The target is the copper chaperone PCu(A)C from Oceanospirillaceae.

Target sequence: MKKLITLLSALTLSVSVFAEVEVNHPYARAVPPGQPNSAAFMMLKNHSSDAVALTSAESSVAKAVELHTHTQADGVMKMRRISEIDIAANTTVELKPGGHHIMLIGLNRNLAIDETIDLKLNFNDGSSQQLEVKVQDVMTAMSKKHSH

Starting antibody Fv, with heavy (HC) and light (LC) chains each numbered sequentially: VH: QVQLVQSGAEVKKPGSSVKVSCKASGGSFSDFPYGWVRQAPGQGLEWVGSVDAKDGKTNYARKFQGRVTITADKSSNIAYMELTSLRFEDTAVYYCARYMAYEYKGVIFFFPDALAVWGQGTTVTVSS VL: QSALTQPPSASGSPGQSVTISCTGTYNEVGYIAAVSWYQQHAGKVPKLMIFEVGVRFSGVPDRFSGSKSGNTASLTVSGLQAEDEADYYCSSYDVSNGRMVFGGGTKLTVL

Predicted complex (target, then binder):
């Protein structure tokens, strides 16, 4: 006799993958009201014997989150998007001003000193980390006067 | 690569004027501001003033207001600094420098306290 | 007067760390103000080392770092080497009057 298919009821297994990348000292840049973008910085320590990469990030404070780096040549700093940030086995990578960083694009609110923002990091090994990131004063007198 | 080449050493009498040139090569001139910094023998760095080559706007240290004129000639890619009513204490090496810039989405911003590219310096000696 | 105050000298032995301070007003070094650092070897042209408080200029070793707290900026040189012996100047841009200013300079001696 029959019967059938019941299959695959979706048991959603929420497997919490313990991330092999340790995040230290995460912070976001405070920006004045009306600035469309900000950035986040941190230390990423890979405890494993395999290389891991940060492939994307998300935050509710921004329309988009991108991984960026800077290059410097002839007294000019240029920002460019990159597809991932590689973290070699048993190494630490610093995301810092003037280096690799996480760009917060299209802010929907001001980022004032001592506020916190949400930030989710996604890695190529399928793991992710949800962070609460403190907004800090790394702002500069960057030349609004020269940018007309 | 960008280079700033300055005019040669000057020996001047008190009460006269000096005009130092700073020629930019190997990069854009008219998109950047340029600063002038002097250093008297055995002394520290002293900011004289700046010019934005884009629009010709200047800013001068208070000490030099009324005695200094800083200009930019887009057609020749030369910035100039002229100092008048020279005194013995104006004896120094005079540097031109281009400010550090940040480019984002085709727009250039400047770091107004960061001088990234320096000329070789021009010695100005004021003596009788 | 110089607008930014630096100690006239500093020293350390090879491999040690040294911190050079730069103190100004709120408008020179405070919350939104930027600070840069320059190195000058004797008889040489100044060289930009740090801008935006803590961003290293291209080619500057990572043993050079910058920070700011209150109205005081700091340059820290770790792992001192003989070639670090030089004069060091801070600079800022006074947001109240739009003028650049240097500190008086610090002579760093490597013992």

All structures and binding changes described here are computed predictions, not experimental observations.

## Round 1

HC M100S + LC Y31F + LC F57Y + LC V95D is inferior to the starting design by the score. HC Met100, in CDR-H3, originally lies against target Gln72, Gly75, Val76 and Met77, while the three LC residues make little or no contact. The variant cannot be placed reliably. Serine may be too short to replace methionine, but four simultaneous swaps leave the cause open.

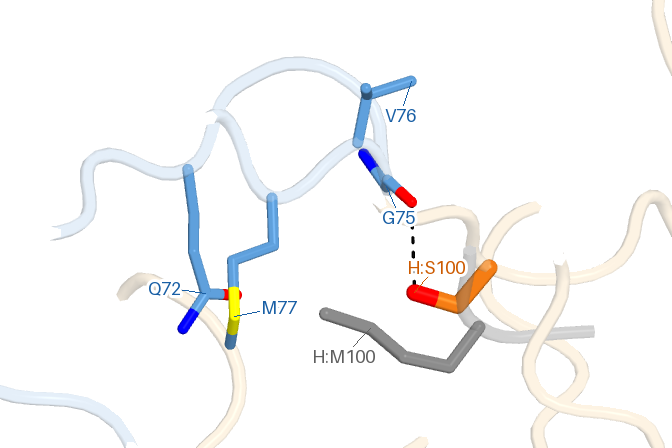
HC M100S, with the old side chain in gray, the new one in orange, and target Gln72, Gly75, Val76 and Met77 in blue. Throughout, dashed lines are the polar contacts of just the one model drawn; the text follows the consensus of the predictions, so the two can differ.

## Round 2

By the score, LC V55H is inferior. LC Val55, in CDR-L2, rests against the target loop at Pro97 and Gly98, and with histidine there is no dependable binding mode. A polar ring probably suits this patch less well than an aliphatic side chain.

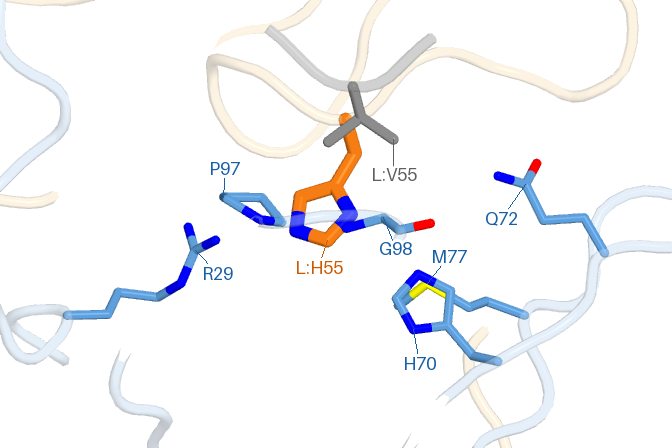
LC V55H with target Arg29, His70, Gln72, Met77, Pro97 and Gly98.

## Round 3

HC V107L leaves the score about level and is not kept. Neither side chain makes lasting contact with the target from this CDR-H3 position.

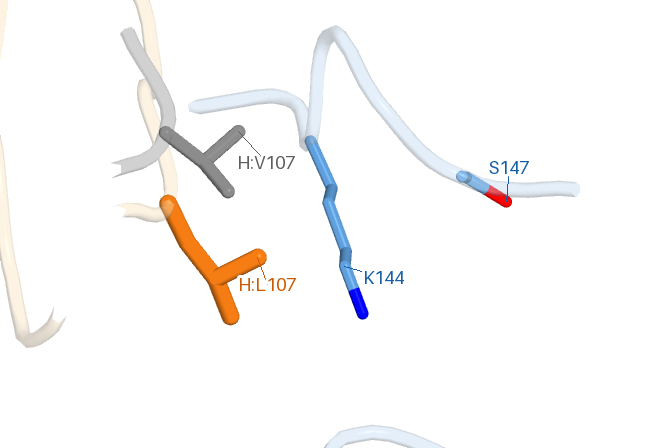
HC V107L with target Lys144 and Ser147.

## Round 4

HC R98L + HC Y102I + HC F109H + HC V117T gives an inferior score. Beforehand, HC Arg98 hydrogen-bonds to the backbone of target Asp74, HC Tyr102 meets target Met77 and Met142, and the other two only graze the surface. The variant's placement is uncertain. Leucine's side chain cannot make that hydrogen bond and isoleucine lacks an aromatic face, so either loss could contribute.

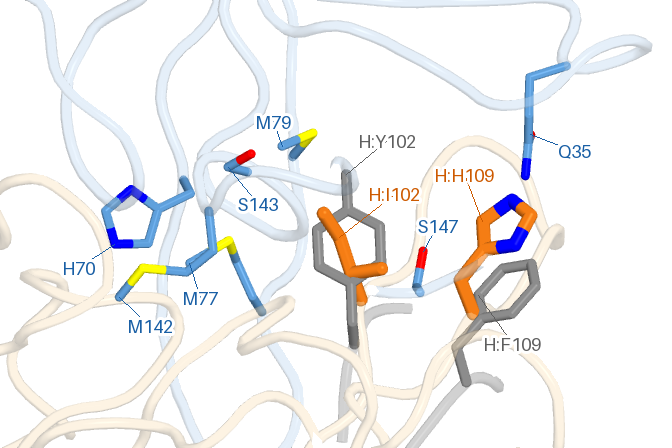
HC Y102I + HC F109H with target residues including Met77, Met142 and Ser143.

## Round 5

With LC V55L, the score is essentially unchanged, and valine stays. The pose shifts, and leucine keeps target Pro97 while trading Gly98 for Met77. Alongside round 2, this suggests that the position tolerates extra size if the side chain remains aliphatic.

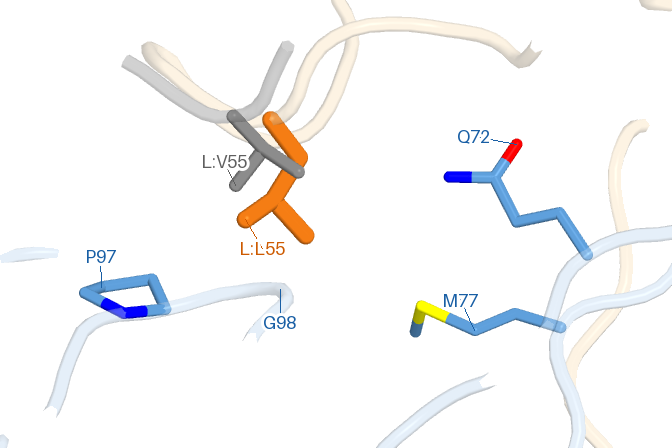
LC V55L with target Gln72, Met77, Pro97 and Gly98.

## Round 6

LC F57N proves inferior by the score. LC Phe57 only brushes target Gln72 and Gly75, yet the asparagine variant has no reliable fit. Such light contact does not explain the result; the ring may help support CDR-L2.

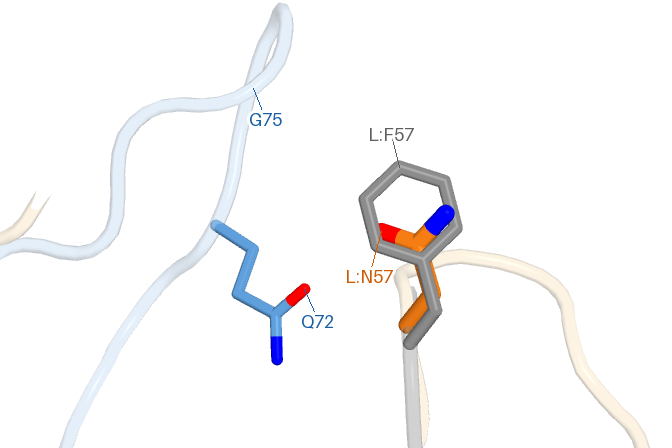
LC F57N with target Gln72 and Gly75.

## Round 7

LC A33S is superior by the score and becomes the best design so far. Neither residue holds a steady target contact at this CDR-L1 position, so the benefit appears indirect. The pose shifts, bringing HC Tyr104 against target His68, LC Ile32 against target Pro32, and LC Val53 against target Met139.

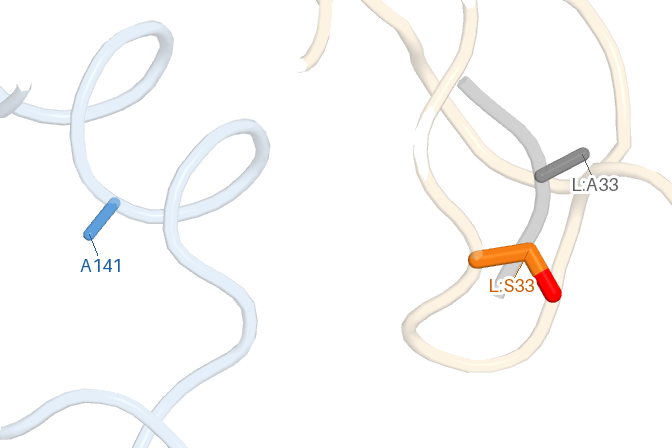
LC A33S with target Ala141.

## Round 8

HC F111W + HC P112I + LC Y31R + LC S33A earns a superior score, and all four are carried forward, including the return to alanine. HC position 111 loses target Met77, none of the first three new residues makes steady contact, and LC Ala33 just reaches target Asp137 and Val138.

In the shifted pose, HC Glu103, Tyr104 and Phe109 gain target Val76, Arg80 and Asn37, respectively. However, HC Met100 loses target Gln72 and Met77, and HC Ala101 loses its backbone bond to target Gly75. This mixed exchange does not clearly explain the gain.

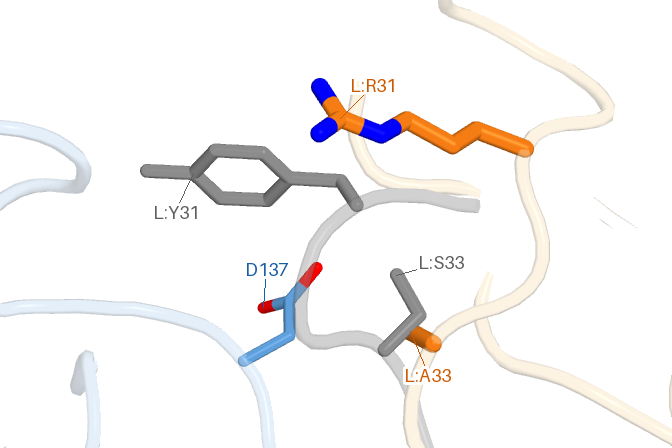
LC Y31R + LC S33A near target Asp137, with the old binder laid onto the new pose.

## Round 9

For HC F110N + HC A114G + LC A33S, the score is superior, and this becomes the best design so far. HC position 110 exchanges contact with target Arg29 for a backbone hydrogen bond to target Gln35. LC Ser33 lies against target Asp137 and bonds backbone to backbone with the helical Val138 and Met139. HC position 114 stays out of contact.

As the pose moves, HC Trp111 gains target Arg29 and Val31, and HC Ala101 recovers its bond to target Gly75, although contacts from HC Glu103 and Ala116 are lost. The added hydrogen bonds and tryptophan packing plausibly help, but no swap can be credited alone.

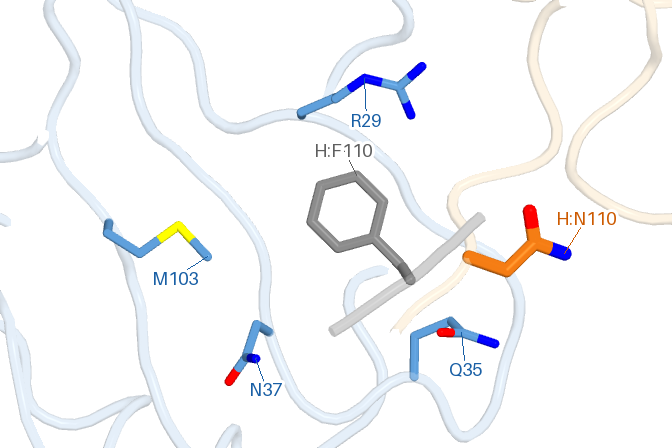
HC F110N with target Arg29, Gln35, Asn37 and Met103.

## Round 10

HC A101E + HC Y104S + HC F109K + HC N110D is far inferior by the score. In the best design so far, HC Tyr104 hydrogen-bonds to target Glu66 and also contacts His68, Met79, Arg80 and Ile105. HC Phe109 covers target Pro36, Asn37 and Met103, while HC Ala101 and Asn110 supply backbone bonds. No trustworthy pose emerges for the variant. Removing two rings while adding three charges probably disrupts this closely fitted loop.

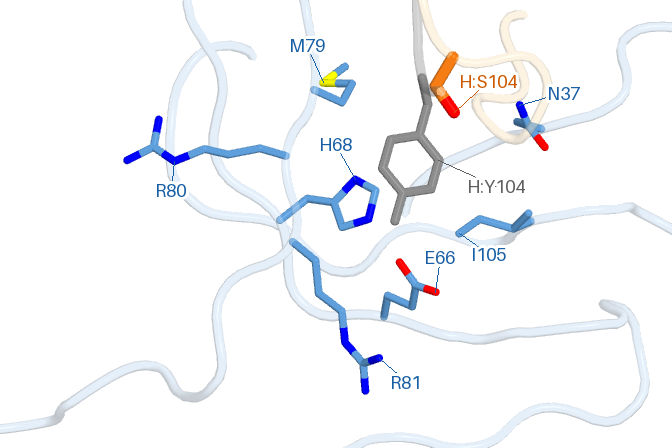
HC Y104S with target residues including Glu66, His68, Met79, Arg80 and Ile105, the variant laid onto the earlier design's pose.

## Round 11

The score rates HC M100S + HC Y102A + LC R31L far inferior. Where HC Met100 spans target Gly75 to Met77, serine only skims Gly75. HC position 102 keeps target Met79 but loses Met77, and LC position 31 leaves target Ile113. The pose shifts, and although HC Ile112 reaches target Met77, HC Trp111 loses target Arg29, Val31 and Ser38. Shortening two side chains around Met77 may unsettle the whole loop.

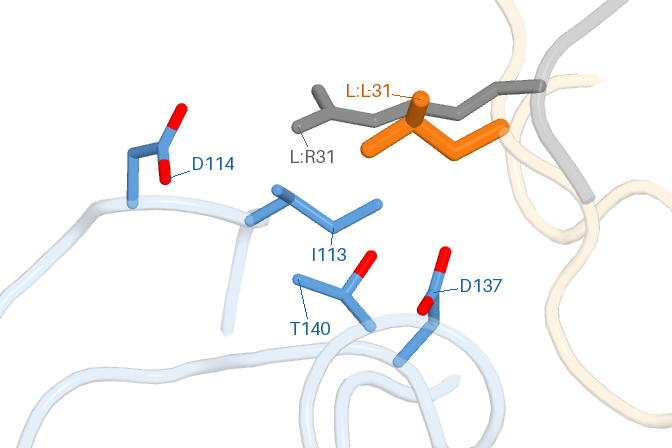
LC R31L with target Ile113, Asp114, Asp137 and Thr140.

## Round 12

HC M100R + HC N110P + LC S33A comes out far inferior by the score. HC Arg100 makes only glancing contact with target Gly75 and Met77, so length alone seems not to replace methionine. HC Pro110, which has no backbone NH, loses the bond to target Gln35, and LC Ala33 loses those to target Val138 and Met139. A new hydrogen bond from HC Tyr102 to target Asn37 is among gains that apparently fail to compensate.

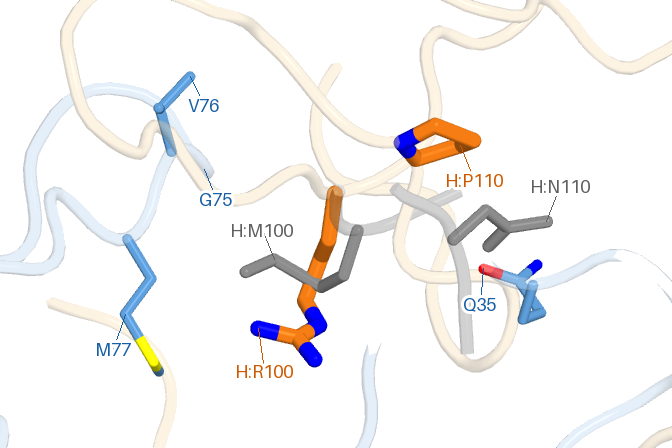
HC M100R + HC N110P with target Gln35, Gly75, Val76 and Met77.

## Round 13

An inferior score follows HC M100T + HC Y102W + LC V53W. HC Trp102 retains target Met77 and Met79 and adds Pro97 and His101. Meanwhile, HC Thr100 keeps only target Gly75, LC position 53 loses target Val138, and the shifted pose costs HC Tyr104 its packing against target Glu66. Broader contact at one position need not improve the whole interface.

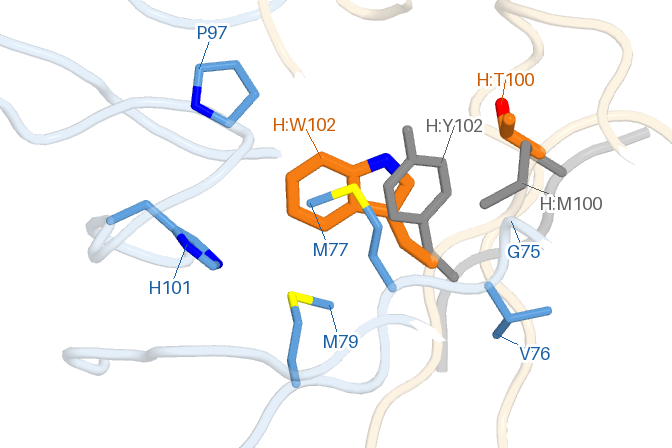
HC Y102W + HC M100T with target Gly75, Val76, Met77, Met79, Pro97 and His101.

## Round 14

By the score, HC F32V + HC E103K + HC Y104H + LC R31L is far inferior. HC Lys103 preserves the backbone bonds to target Met77 and Met79 despite the charge reversal. HC His104 hydrogen-bonds to target His68 instead of Glu66 and no longer reaches Arg80 or Ile105. HC position 32 loses target Val76, and LC position 31 trades target Ile113 for Ala141. The reduced aromatic coverage is a likely contributor.

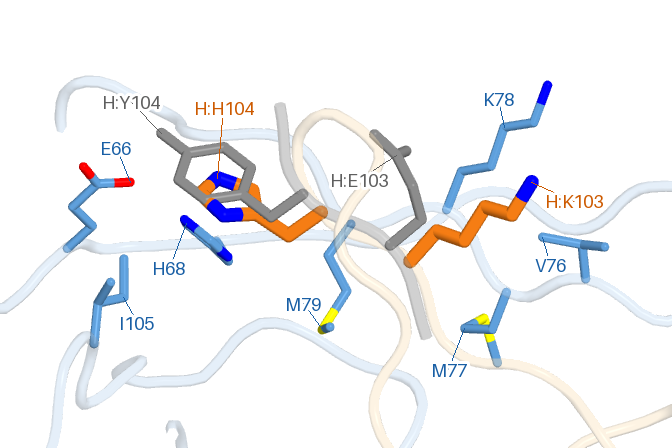
HC Y104H + HC E103K with target residues including Glu66, His68, Met77, Met79 and Ile105.

## Round 15

HC A101H + LC I32Y + LC F51Y scores as far inferior. HC His101 keeps its backbone bonds and adds target Val76, LC Tyr32 reaches target Ala30 to Pro32, and LC Lys68 gains a salt bridge to target Asp137. Yet framework position LC 51 loses target Gln72, as does the backbone bond from LC Arg56. HC Met100 also leaves target Val76, and LC Val53 leaves target Val138. The larger side chains may push the binder into a poorer fit.

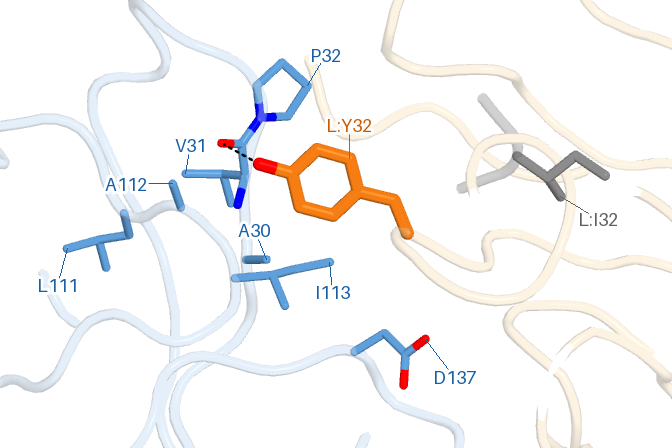
LC I32Y with target residues including Ala30, Val31, Pro32 and Asp137, the old binder laid onto the new pose.

## Round 16

LC V95Y is about even by the score and is not adopted. Like valine, tyrosine covers target Ala30, Val31 and Pro32 from CDR-L3. It loses target Ile113 while HC Trp111 gains target Pro32, changes that may roughly cancel.

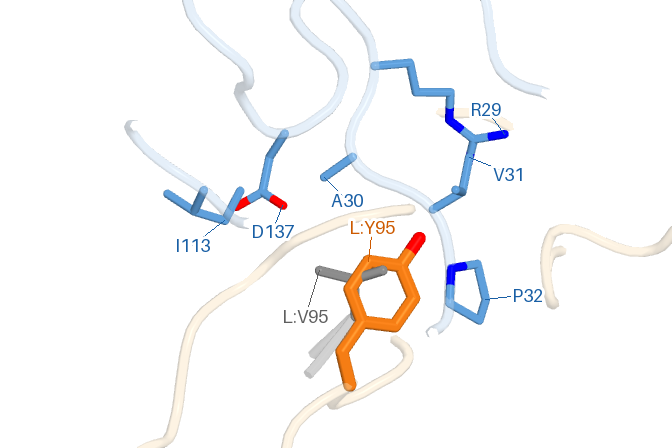
LC V95Y with target Arg29, Ala30, Val31, Pro32, Ile113 and Asp137.

## The resulting design

The overall best comes from round 9 and carries HC F110N + HC F111W + HC P112I + HC A114G + LC Y31R + LC A33S. It is far superior to the start by the score, with a confidently predicted interface.

Final sequence: VH: QVQLVQSGAEVKKPGSSVKVSCKASGGSFSDFPYGWVRQAPGQGLEWVGSVDAKDGKTNYARKFQGRVTITADKSSNIAYMELTSLRFEDTAVYYCARYMAYEYKGVIFNWIDGLAVWGQGTTVTVSS VL: QSALTQPPSASGSPGQSVTISCTGTYNEVGRISAVSWYQQHAGKVPKLMIFEVGVRFSGVPDRFSGSKSGNTASLTVSGLQAEDEADYYCSSYDVSNGRMVFGGGTKLTVL

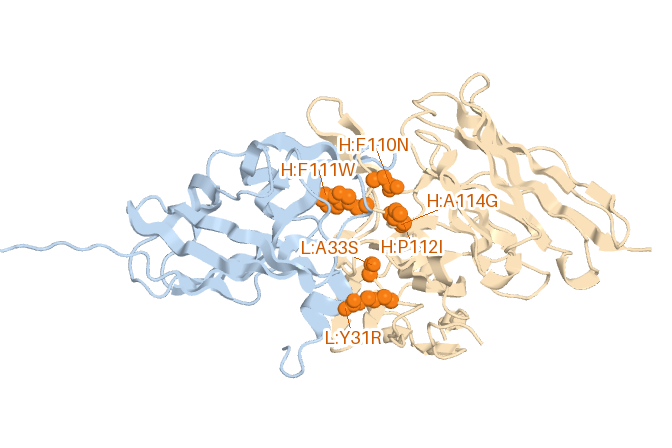
The final complex, with the target in pale blue, the binder in pale orange, and side chains that differ from the start as orange spheres.

The predictions favor a CDR-H3 whose backbone at HC 101 and 103 pairs with target Gly75, Met77 and Met79. Around this pairing they favor methionine at HC 100 and aromatic rings at HC 102, 104 and 109, with HC Tyr104 also bonding to target Glu66. HC Asn110 bonds to target Gln35, and HC Trp111 covers target Arg29, Val31, Asn37 and Ser38. Acidic HC Asp113 and LC Glu52 form salt bridges with target Arg29.

On the light chain, the modelled preferences are serine at LC 33 beside target Asp137 to Met139, an aliphatic residue at LC 55, and phenylalanine at LC 57. Single swaps argue against histidine at LC 55 and asparagine at LC 57. Combined swaps, with less certainty about each position, argue against replacing HC Met100, shrinking the CDR-H3 rings, putting proline at HC 110, or adding bulk that displaces existing contacts.